Biochemist: Which surface of the serine/threonine-protein kinase ATR does this minibinder cover?

Structural biologist: A largely helical face with adjoining loops, where hydrophobic side chains lie among polar and charged ones. Every structure and binding outcome here is a prediction, with no measurement behind it.

Biochemist: The target sequence is MGRRISMSDLKRPYDKLTKEEKRDPKVMVPIFVNQMLPMWPAVFYKWFLNRFPEPTSWVAAKTAYARSTAVMSIVGYIMGLGDRHGENILFDSKSGEIVHVDFNCMFNAGKLFEIPERVPFRLTHNMIDAFGLTGYEGLFRASCERTLSVMRKEIDTLMSVLTPFIHDPVADSTFKSKTNTIKTVNEVRTRLNGSSHSGLPMSVEGEVTYLIGEATSVDNLSRMYVGWGPYL

The 85-residue binder starts as DFDDDFDDDDDDFEYIMSLIKKLYKEIKSRAKNNPRLREALDRLFKRAVNIYDNDDDDDDDDDGVAAYLLPLVFALMLFILALLQ

In silico complex, binder last:
Amino acid sequence: MGRRISMSDLKRPYDKLTKEEKRDPKVMVPIFVNQMLPMWPAVFYKWFLNRFPEPTSWVAAKTAYARSTAVMSIVGYIMGLGDRHGENILFDSKSGEIVHVDFNCMFNAGKLFEIPERVPFRLTHNMIDAFGLTGYEGLFRASCERTLSVMRKEIDTLMSVLTPFIHDPVADSTFKSKTNTIKTVNEVRTRLNGSSHSGLPMSVEGEVTYLIGEATSVDNLSRMYVGWGPYL
Amino acid sequence: DFDDDFDDDDDDFEYIMSLIKKLYKEIKSRAKNNPRLREALDRLFKRAVNIYDNDDDDDDDDDGVAAYLLPLVFALMLFILALLQ
Repeated sequence: MGRRISMSDLKRPYDKLTKEEKRDPKVMVPIFVNQMLPMWPAVFYKWFLNRFPEPTSWVAAKTAYARSTAVMSIVGYIMGLGDRHGENILFDSKSGEIVHVDFNCMFNAGKLFEIPERVPFRLTHNMIDAFGLTGYEGLFRASCERTLSVMRKEIDTLMSVLTPFIHDPVADSTFKSKTNTIKTVNEVRTRLNGSSHSGLPMSVEGEVTYLIGEATSVDNLSRMYVGWGPYL
Repeated sequence: DFDDDFDDDDDDFEYIMSLIKKLYKEIKSRAKNNPRLREALDRLFKRAVNIYDNDDDDDDDDDGVAAYLLPLVFALMLFILALLQ
């Protein structure tokens, strides 16, 4: 169906709600599930069929899509990358890989928005459907686990890359916040170690399961800012 | 003649490695005044080269190391480049 839905149509179900109601899953989940999701059925798989009509290239493109989505999701979580609305995630039409743009919102700054971001990365029903029959439980999950495992093994190398950006106020061409620099470094380290959620270290598999659960949670997605597009 | 583009599994790794090389050069150019970042970048790139060079020698590896680690290095270099802008 080629019907266009305007931005005011997207916002209309939410216009009458108070800030307290927008924080309440009992209010927000029914709107998300019964009104928003039905307007936006999963159609992204069609892009892969149209761009990669030969079966071998289609399989390769979907493989690249799942791996790149997983790598960027885990790296983005560790770095606290926010503001992942759909316009910041692009697709390479030759390979099927995703490419992220606009890294202005980092180190969990999105959790400080007026409508706080409530997911560790973008993983919408449309994106999950495009992985194919296994959804997020196949190559995506395996790639997430592999990525996080490697990042944990390389924690000293990764922190040596990040620390100059956090501690160097003289080279502040990147406009980094100097406030709580030690806190920012510790937050990245605790996310790498899997100890940020309860103080107890999580296994790689446990943390990936937790992160996927948070990213796909209807409670969380329903309370995201509508312009972020949790239903897209 | 269309099969020639997809008969070689190493073509995918050659492409991503070429992207990693381009990012490495770009980041190093922008980080002229940050010797700590340049050292970390060199270490990261050396690891990517080692992964790429050893992929063909490790036929019994169940992990598929290059298929995951080269995209990881690429993603980290994208983040580094973004932080320099």

The first step edits its helix 3. Compare I80L with the starting design: which is predicted to bind more tightly?

Structural biologist: The I80L variant, by a wide margin. The start has no reliable placement on ATR, whereas L80 rests against the target's V161 and F165. Leucine branches farther from the backbone than isoleucine, which may suit both the helix and this greasy patch. The variant becomes the incumbent, the design to beat.

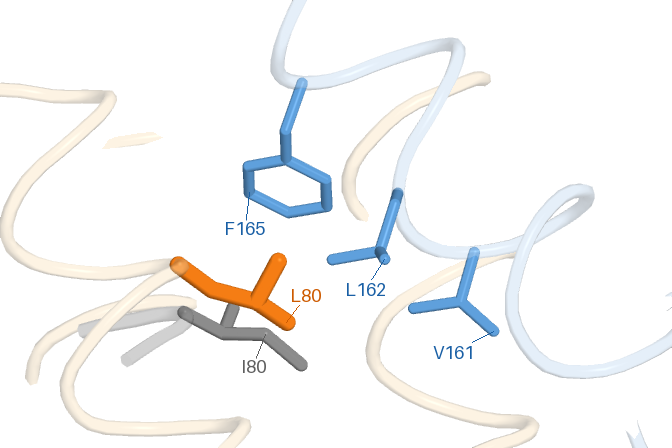
I80L beside the target's V161, L162 and F165, with the old side chain gray, the new one orange and target residues blue. Throughout, dashed lines are the polar contacts of just the one model drawn; only those that persist from model to model count as bonds in the text.

Biochemist: How is predicted binding affected by F79H, also in helix 3?

Structural biologist: Very negatively. F79 nestles among ATR's M72, V75, M79, L81, F103 and M106, and with histidine no convincing complex forms. A smaller, polar ring is probably a poor match for such oily surroundings. F79 stays.

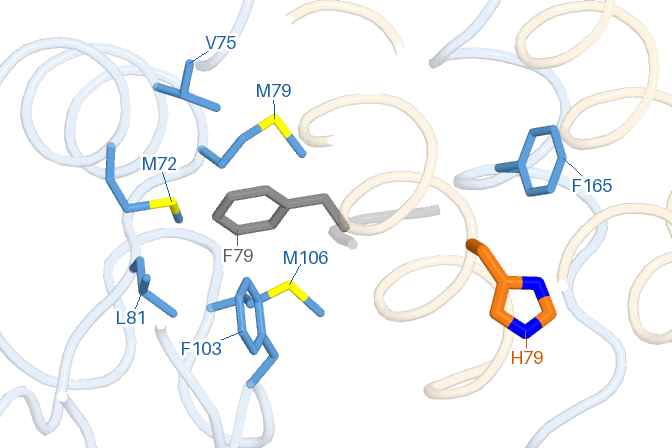
F79H overlaid on the incumbent's pose, among the target's M72, V75, M79, L81, F103 and M106.

Biochemist: Does L41R, in helix 2, improve the modelled fit?

Structural biologist: No, predicted binding worsens sharply. L41 only grazes ATR's F165, yet the arginine variant has no dependable pose. So light a contact hardly explains that; perhaps the leucine also supports the binder's own fold.

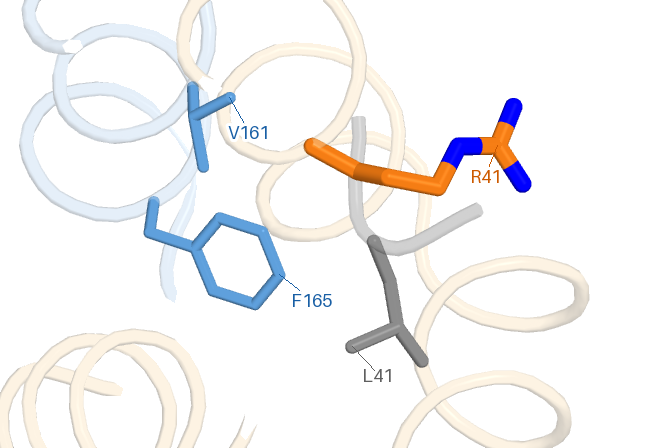
L41R overlaid on the incumbent's pose, near the target's V161 and F165.

Biochemist: Compare L44F, in the same helix, with the incumbent: which should bind more tightly?

Structural biologist: The incumbent is predicted to, by far. L44 brushes the target's V161, and with phenylalanine the placement becomes uncertain. Both are hydrophobic, so I suspect the larger, rigid ring lacks room.

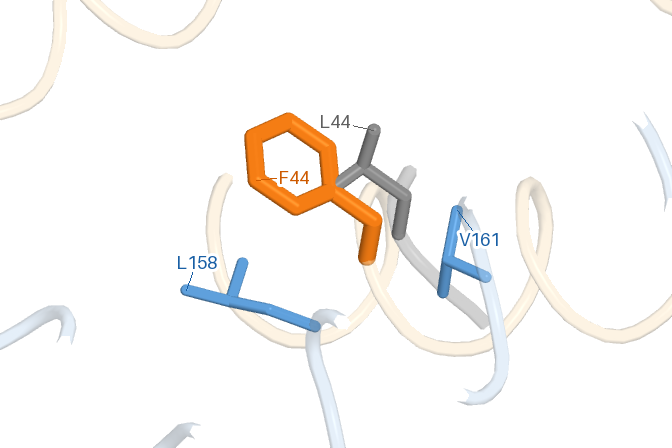
L44F overlaid on the incumbent's pose, near the target's L158 and V161.

Biochemist: What does R47K, farther along helix 2, do to predicted binding?

Structural biologist: It weakens it greatly. R47 forms a salt bridge with ATR's E154, while the lysine variant finds no reliable pose. The positive charge is preserved, so arginine's longer reach or its flat, hydrogen-bonding tip may be what matters.

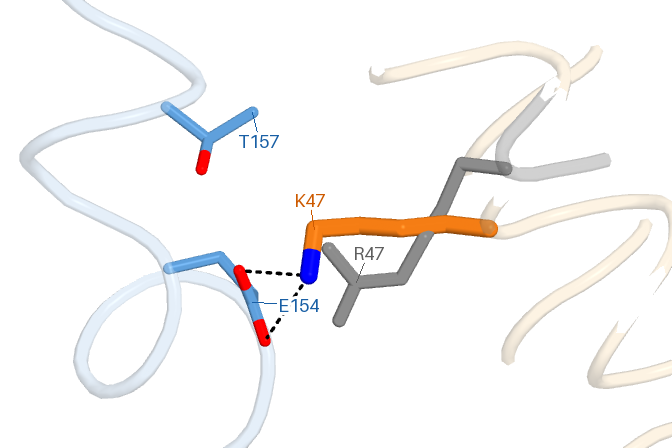
R47K beside the target's E154 and T157.

Biochemist: Does P71M, in helix 3, improve complementarity?

Structural biologist: No, computed binding is much worse. The binder's P71 sits against the target's V71, and methionine leaves the complex poorly defined. Proline often bends or starts a helix, so it may set a local shape that a long, flexible side chain cannot.

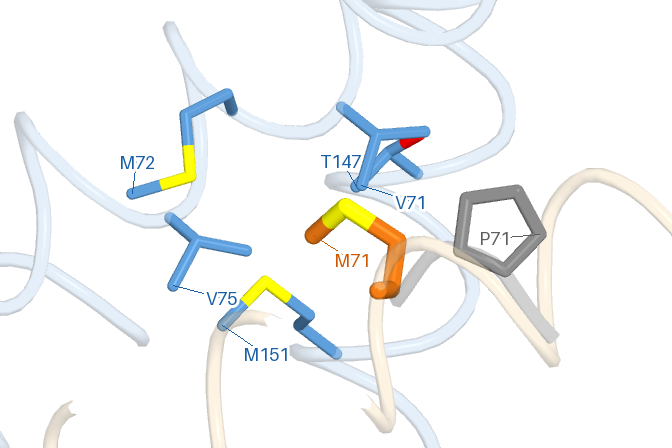
P71M overlaid on the incumbent's pose, near the target's V71, M72, V75, T147 and M151.

Biochemist: Between I16R, in helix 1, and the incumbent, which is the tighter predicted binder?

Structural biologist: The incumbent, by a long way. I16 just skims ATR's E97. Arginine might seem a natural partner for that acid, but the variant has no trustworthy pose, and the contacts don't reveal why.

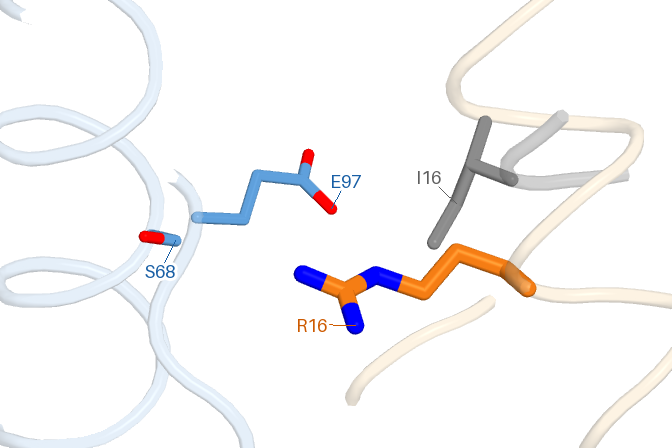
I16R near the target's S68 and E97.

Biochemist: Back in helix 3, how is binding affected by L80A?

Structural biologist: Very negatively, in the prediction. L80 lies against the target's V161 and F165, and trimming it to a methyl group leaves no clear docking arrangement. Alanine favors helices, so that property alone seems insufficient. With isoleucine also faring poorly, the position appears to need both leucine's size and its shape.

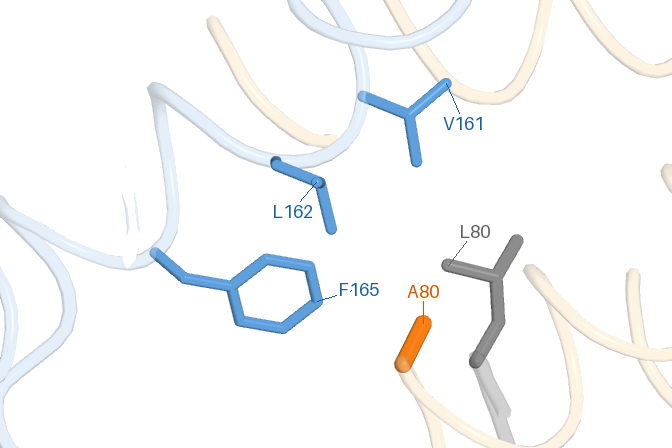
L80A beside the target's V161, L162 and F165.

Biochemist: Does L72V, in the same helix, improve the fit to ATR?

Structural biologist: Yes, predicted binding improves greatly. L72 touches the target's V71 and M151, while V72 keeps M151 and trades V71 for V75. Nearby, the binder's Y68 gains packing and a hydrogen bond with ATR's S143, and its L69 meets E154. The binder's Y15 gives up its hydrogen bond and packing with the target's D92, and its A67 leaves R67. The shorter side chain plausibly lets helix 3 seat better. The incumbent now carries I80L and L72V.

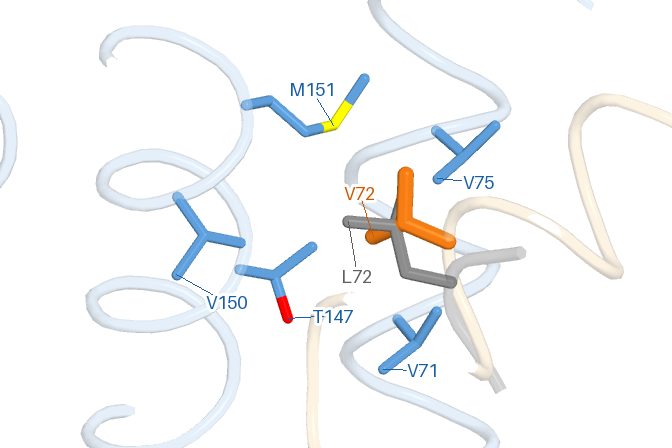
L72V among the target's V71, V75, T147, V150 and M151.

Biochemist: Compare G64L, in a binder loop, with that new incumbent: which binds more tightly?

Structural biologist: The incumbent has a large predicted advantage. G64 has no lasting contact with ATR, and L64 does reach the target's R146, but the binder shifts. Its V72 gains ATR's L158 and its L80 picks up V161, while its I27 loses F165 and its L37 loses P164 and D168. Glycine may allow a backbone turn that leucine resists.

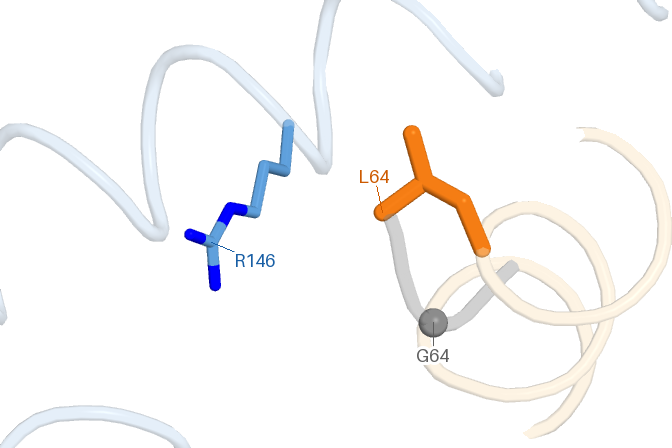
G64L beside the target's R146.

Biochemist: How does predicted binding respond to L80M?

Structural biologist: Negatively. In this incumbent, L80 rests on ATR's F165. M80 reaches both V161 and F165, and the binder's Y68 gains a hydrogen bond to the target's R67, so the contacts don't account for the decline. Methionine's flexibility may cost more than its reach earns. Leucine stays.

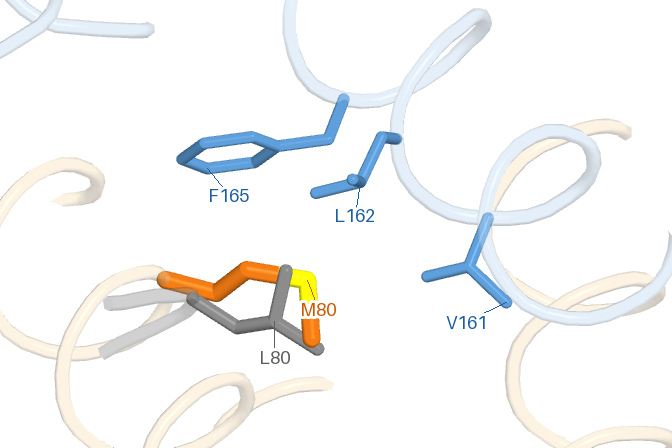
L80M beside the target's V161, L162 and F165.

Biochemist: Does A40F, in helix 2, make the interface more complementary?

Structural biologist: No, modelled binding falls steeply. A40 fits against ATR's V161 and F165; F40 keeps only V161, and the binder moves. Its D12 gains a salt bridge to the target's R67, its I16 meets V71 and its Y68 meets V150. However, its I27 comes off F165, and its L37 off P164 and D168. The ring probably wedges apart surfaces that alanine lets approach closely.

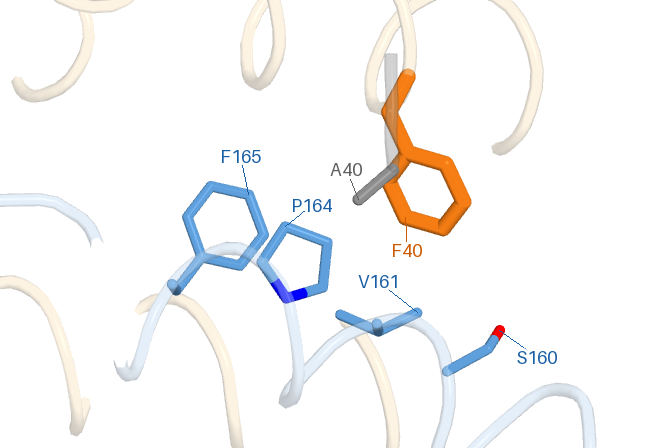
A40F near the target's S160, V161, P164 and F165.

Biochemist: Set Q85N, at the binder's C terminus, against the incumbent: which is predicted to bind better?

Structural biologist: Neither; they look equivalent. Q85 makes glancing contact with ATR's S173, and the shorter N85 has no consistent partner. That contact seems to contribute little, and the incumbent keeps Q85.

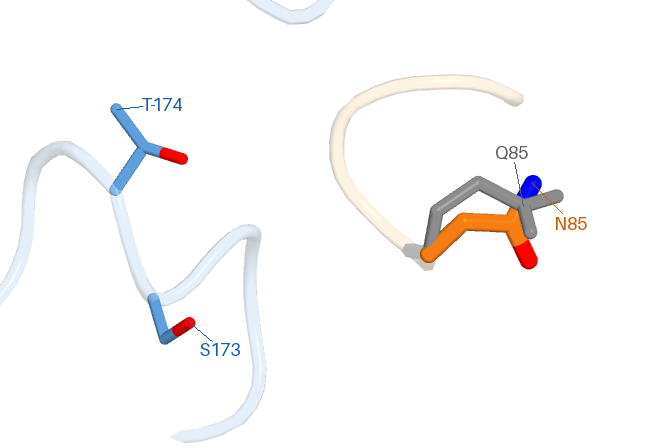
Q85N near the target's S173 and T174.

Biochemist: How is binding affected by L84E, at the end of helix 3?

Structural biologist: Very negatively, as computed. L84 leans on the target's F165, whereas E84 merely brushes T174. The binder slips, again separating its I27 from ATR's F165 and its L37 from P164 and D168. A carboxylate prefers water to an aromatic face, which likely loosens this end of the interface.

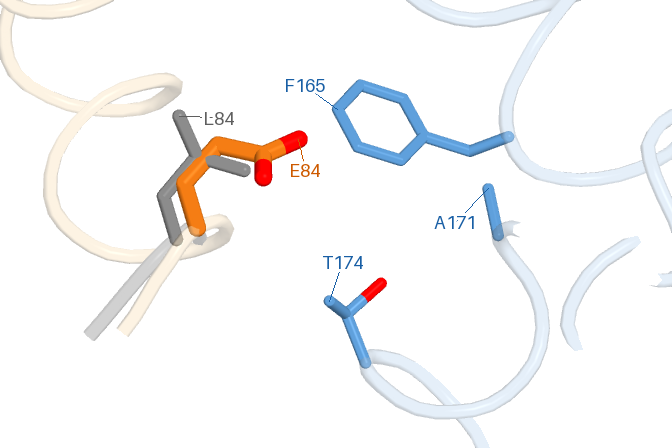
L84E near the target's F165, A171 and T174.

Biochemist: Does A40I improve complementarity?

Structural biologist: No, predicted binding is far weaker. Where A40 tucks against ATR's V161 and F165, isoleucine yields no credible pose. Together with phenylalanine, this suggests too little space for a bulky side chain, even a hydrophobic one.

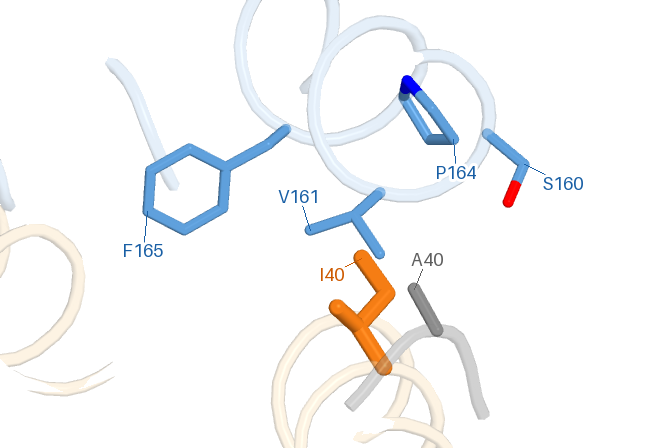
A40I near the target's S160, V161, P164 and F165.

Biochemist: Compare L69R, in helix 3, with the incumbent: which holds the target more tightly?

Structural biologist: The predictions strongly favor the incumbent. L69 lies across ATR's V150 and E154, while R69 only skims them, with no salt bridge to the acid. The pose changes: the binder's R36 pairs with the target's D168, its Y15 meets V99 and its V65 meets R146. Meanwhile its N34 loses a hydrogen bond to D168, its I27 leaves F165 and its L37 leaves P164. Nonpolar packing seems more useful here than an opposite charge.

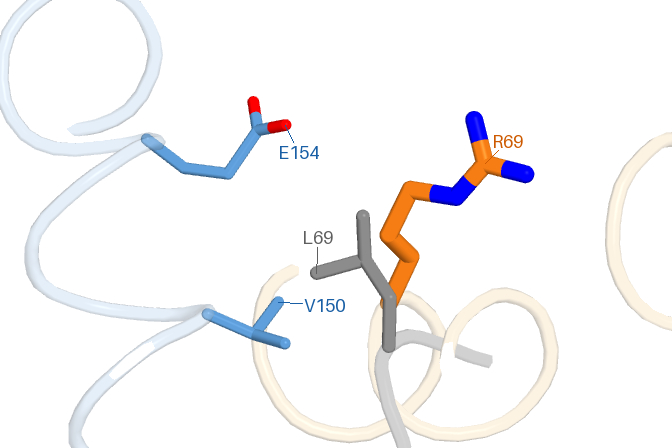
L69R beside the target's V150 and E154.

Biochemist: What happens to predicted binding with L83E, in the same helix?

Structural biologist: It drops sharply. L83 is cradled by the target's M106, F107 and F165. E83 loses F107 and brings its negative charge close to ATR's D172. The binder's I27 also loses F165, its L37 loses D168, and its R43 no longer hydrogen-bonds to the backbone of S160. Partly burying a charge near another acid is the likely penalty.

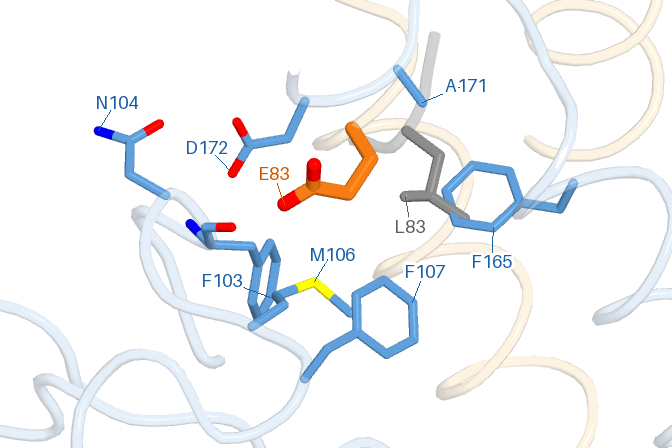
L83E among the target's M106, F107, F165 and D172.

Biochemist: Does L44R, in helix 2, improve the fit?

Structural biologist: No, expected binding is much poorer. L44 now sits firmly against ATR's V161, and the arginine variant cannot be placed with any certainty. Since phenylalanine also fares badly, this site appears to suit a medium-sized aliphatic side chain.

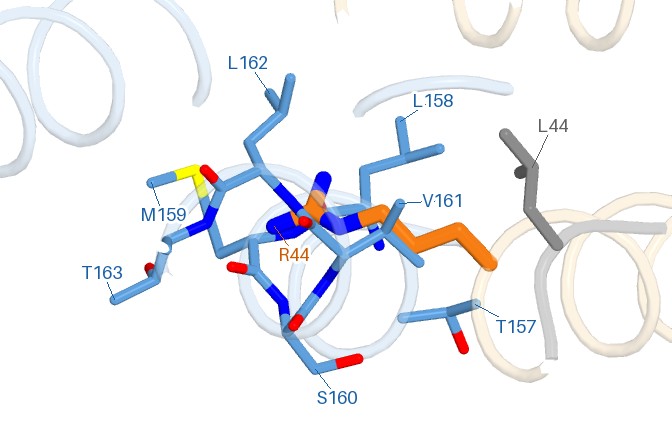
L44R overlaid on the incumbent's pose, near the target's T157, L158, S160 and V161.

Biochemist: Which design comes out best overall?

Structural biologist: The one carrying I80L and L72V. It is predicted to bind far better than the start, with a confidently modelled interface.

Its sequence is DFDDDFDDDDDDFEYIMSLIKKLYKEIKSRAKNNPRLREALDRLFKRAVNIYDNDDDDDDDDDGVAAYLLPVVFALMLFLLALLQ

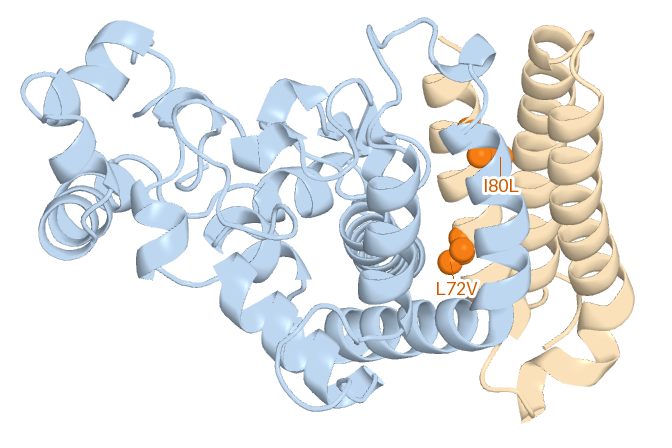
The whole final complex, with the target pale blue, the binder pale orange and the side chains that differ from the start as orange spheres.

Biochemist: So what does this target want from a binder?

Structural biologist: The predictions favor a well-fitted hydrophobic core along helix 3. That means phenylalanine at binder position 79 for the pocket around ATR's M72, V75 and M79, compact valine at 72, proline at 71, and leucine at 69 against the target's V150 and E154. ATR's F165 is a hub, covered by the binder's L80, L83 and L84 along with its I27, L37 and A40. In helix 2, they favor a small residue at 40, leucines at 41 and 44, and arginine at 47 to pair with the target's E154. Hydrogen bonds from the binder's N34, R43 and Y68 complete the modelled interface, though no edit tests them directly.

They disfavor charge in place of the binder's hydrophobic residues, even beside an opposite charge, and an acid at 83 near ATR's D172. They also disfavor extra bulk at binder positions 40, 44 and 64, and a new contact is a poor trade when it pulls the binder away from the target's P164, F165 and D168.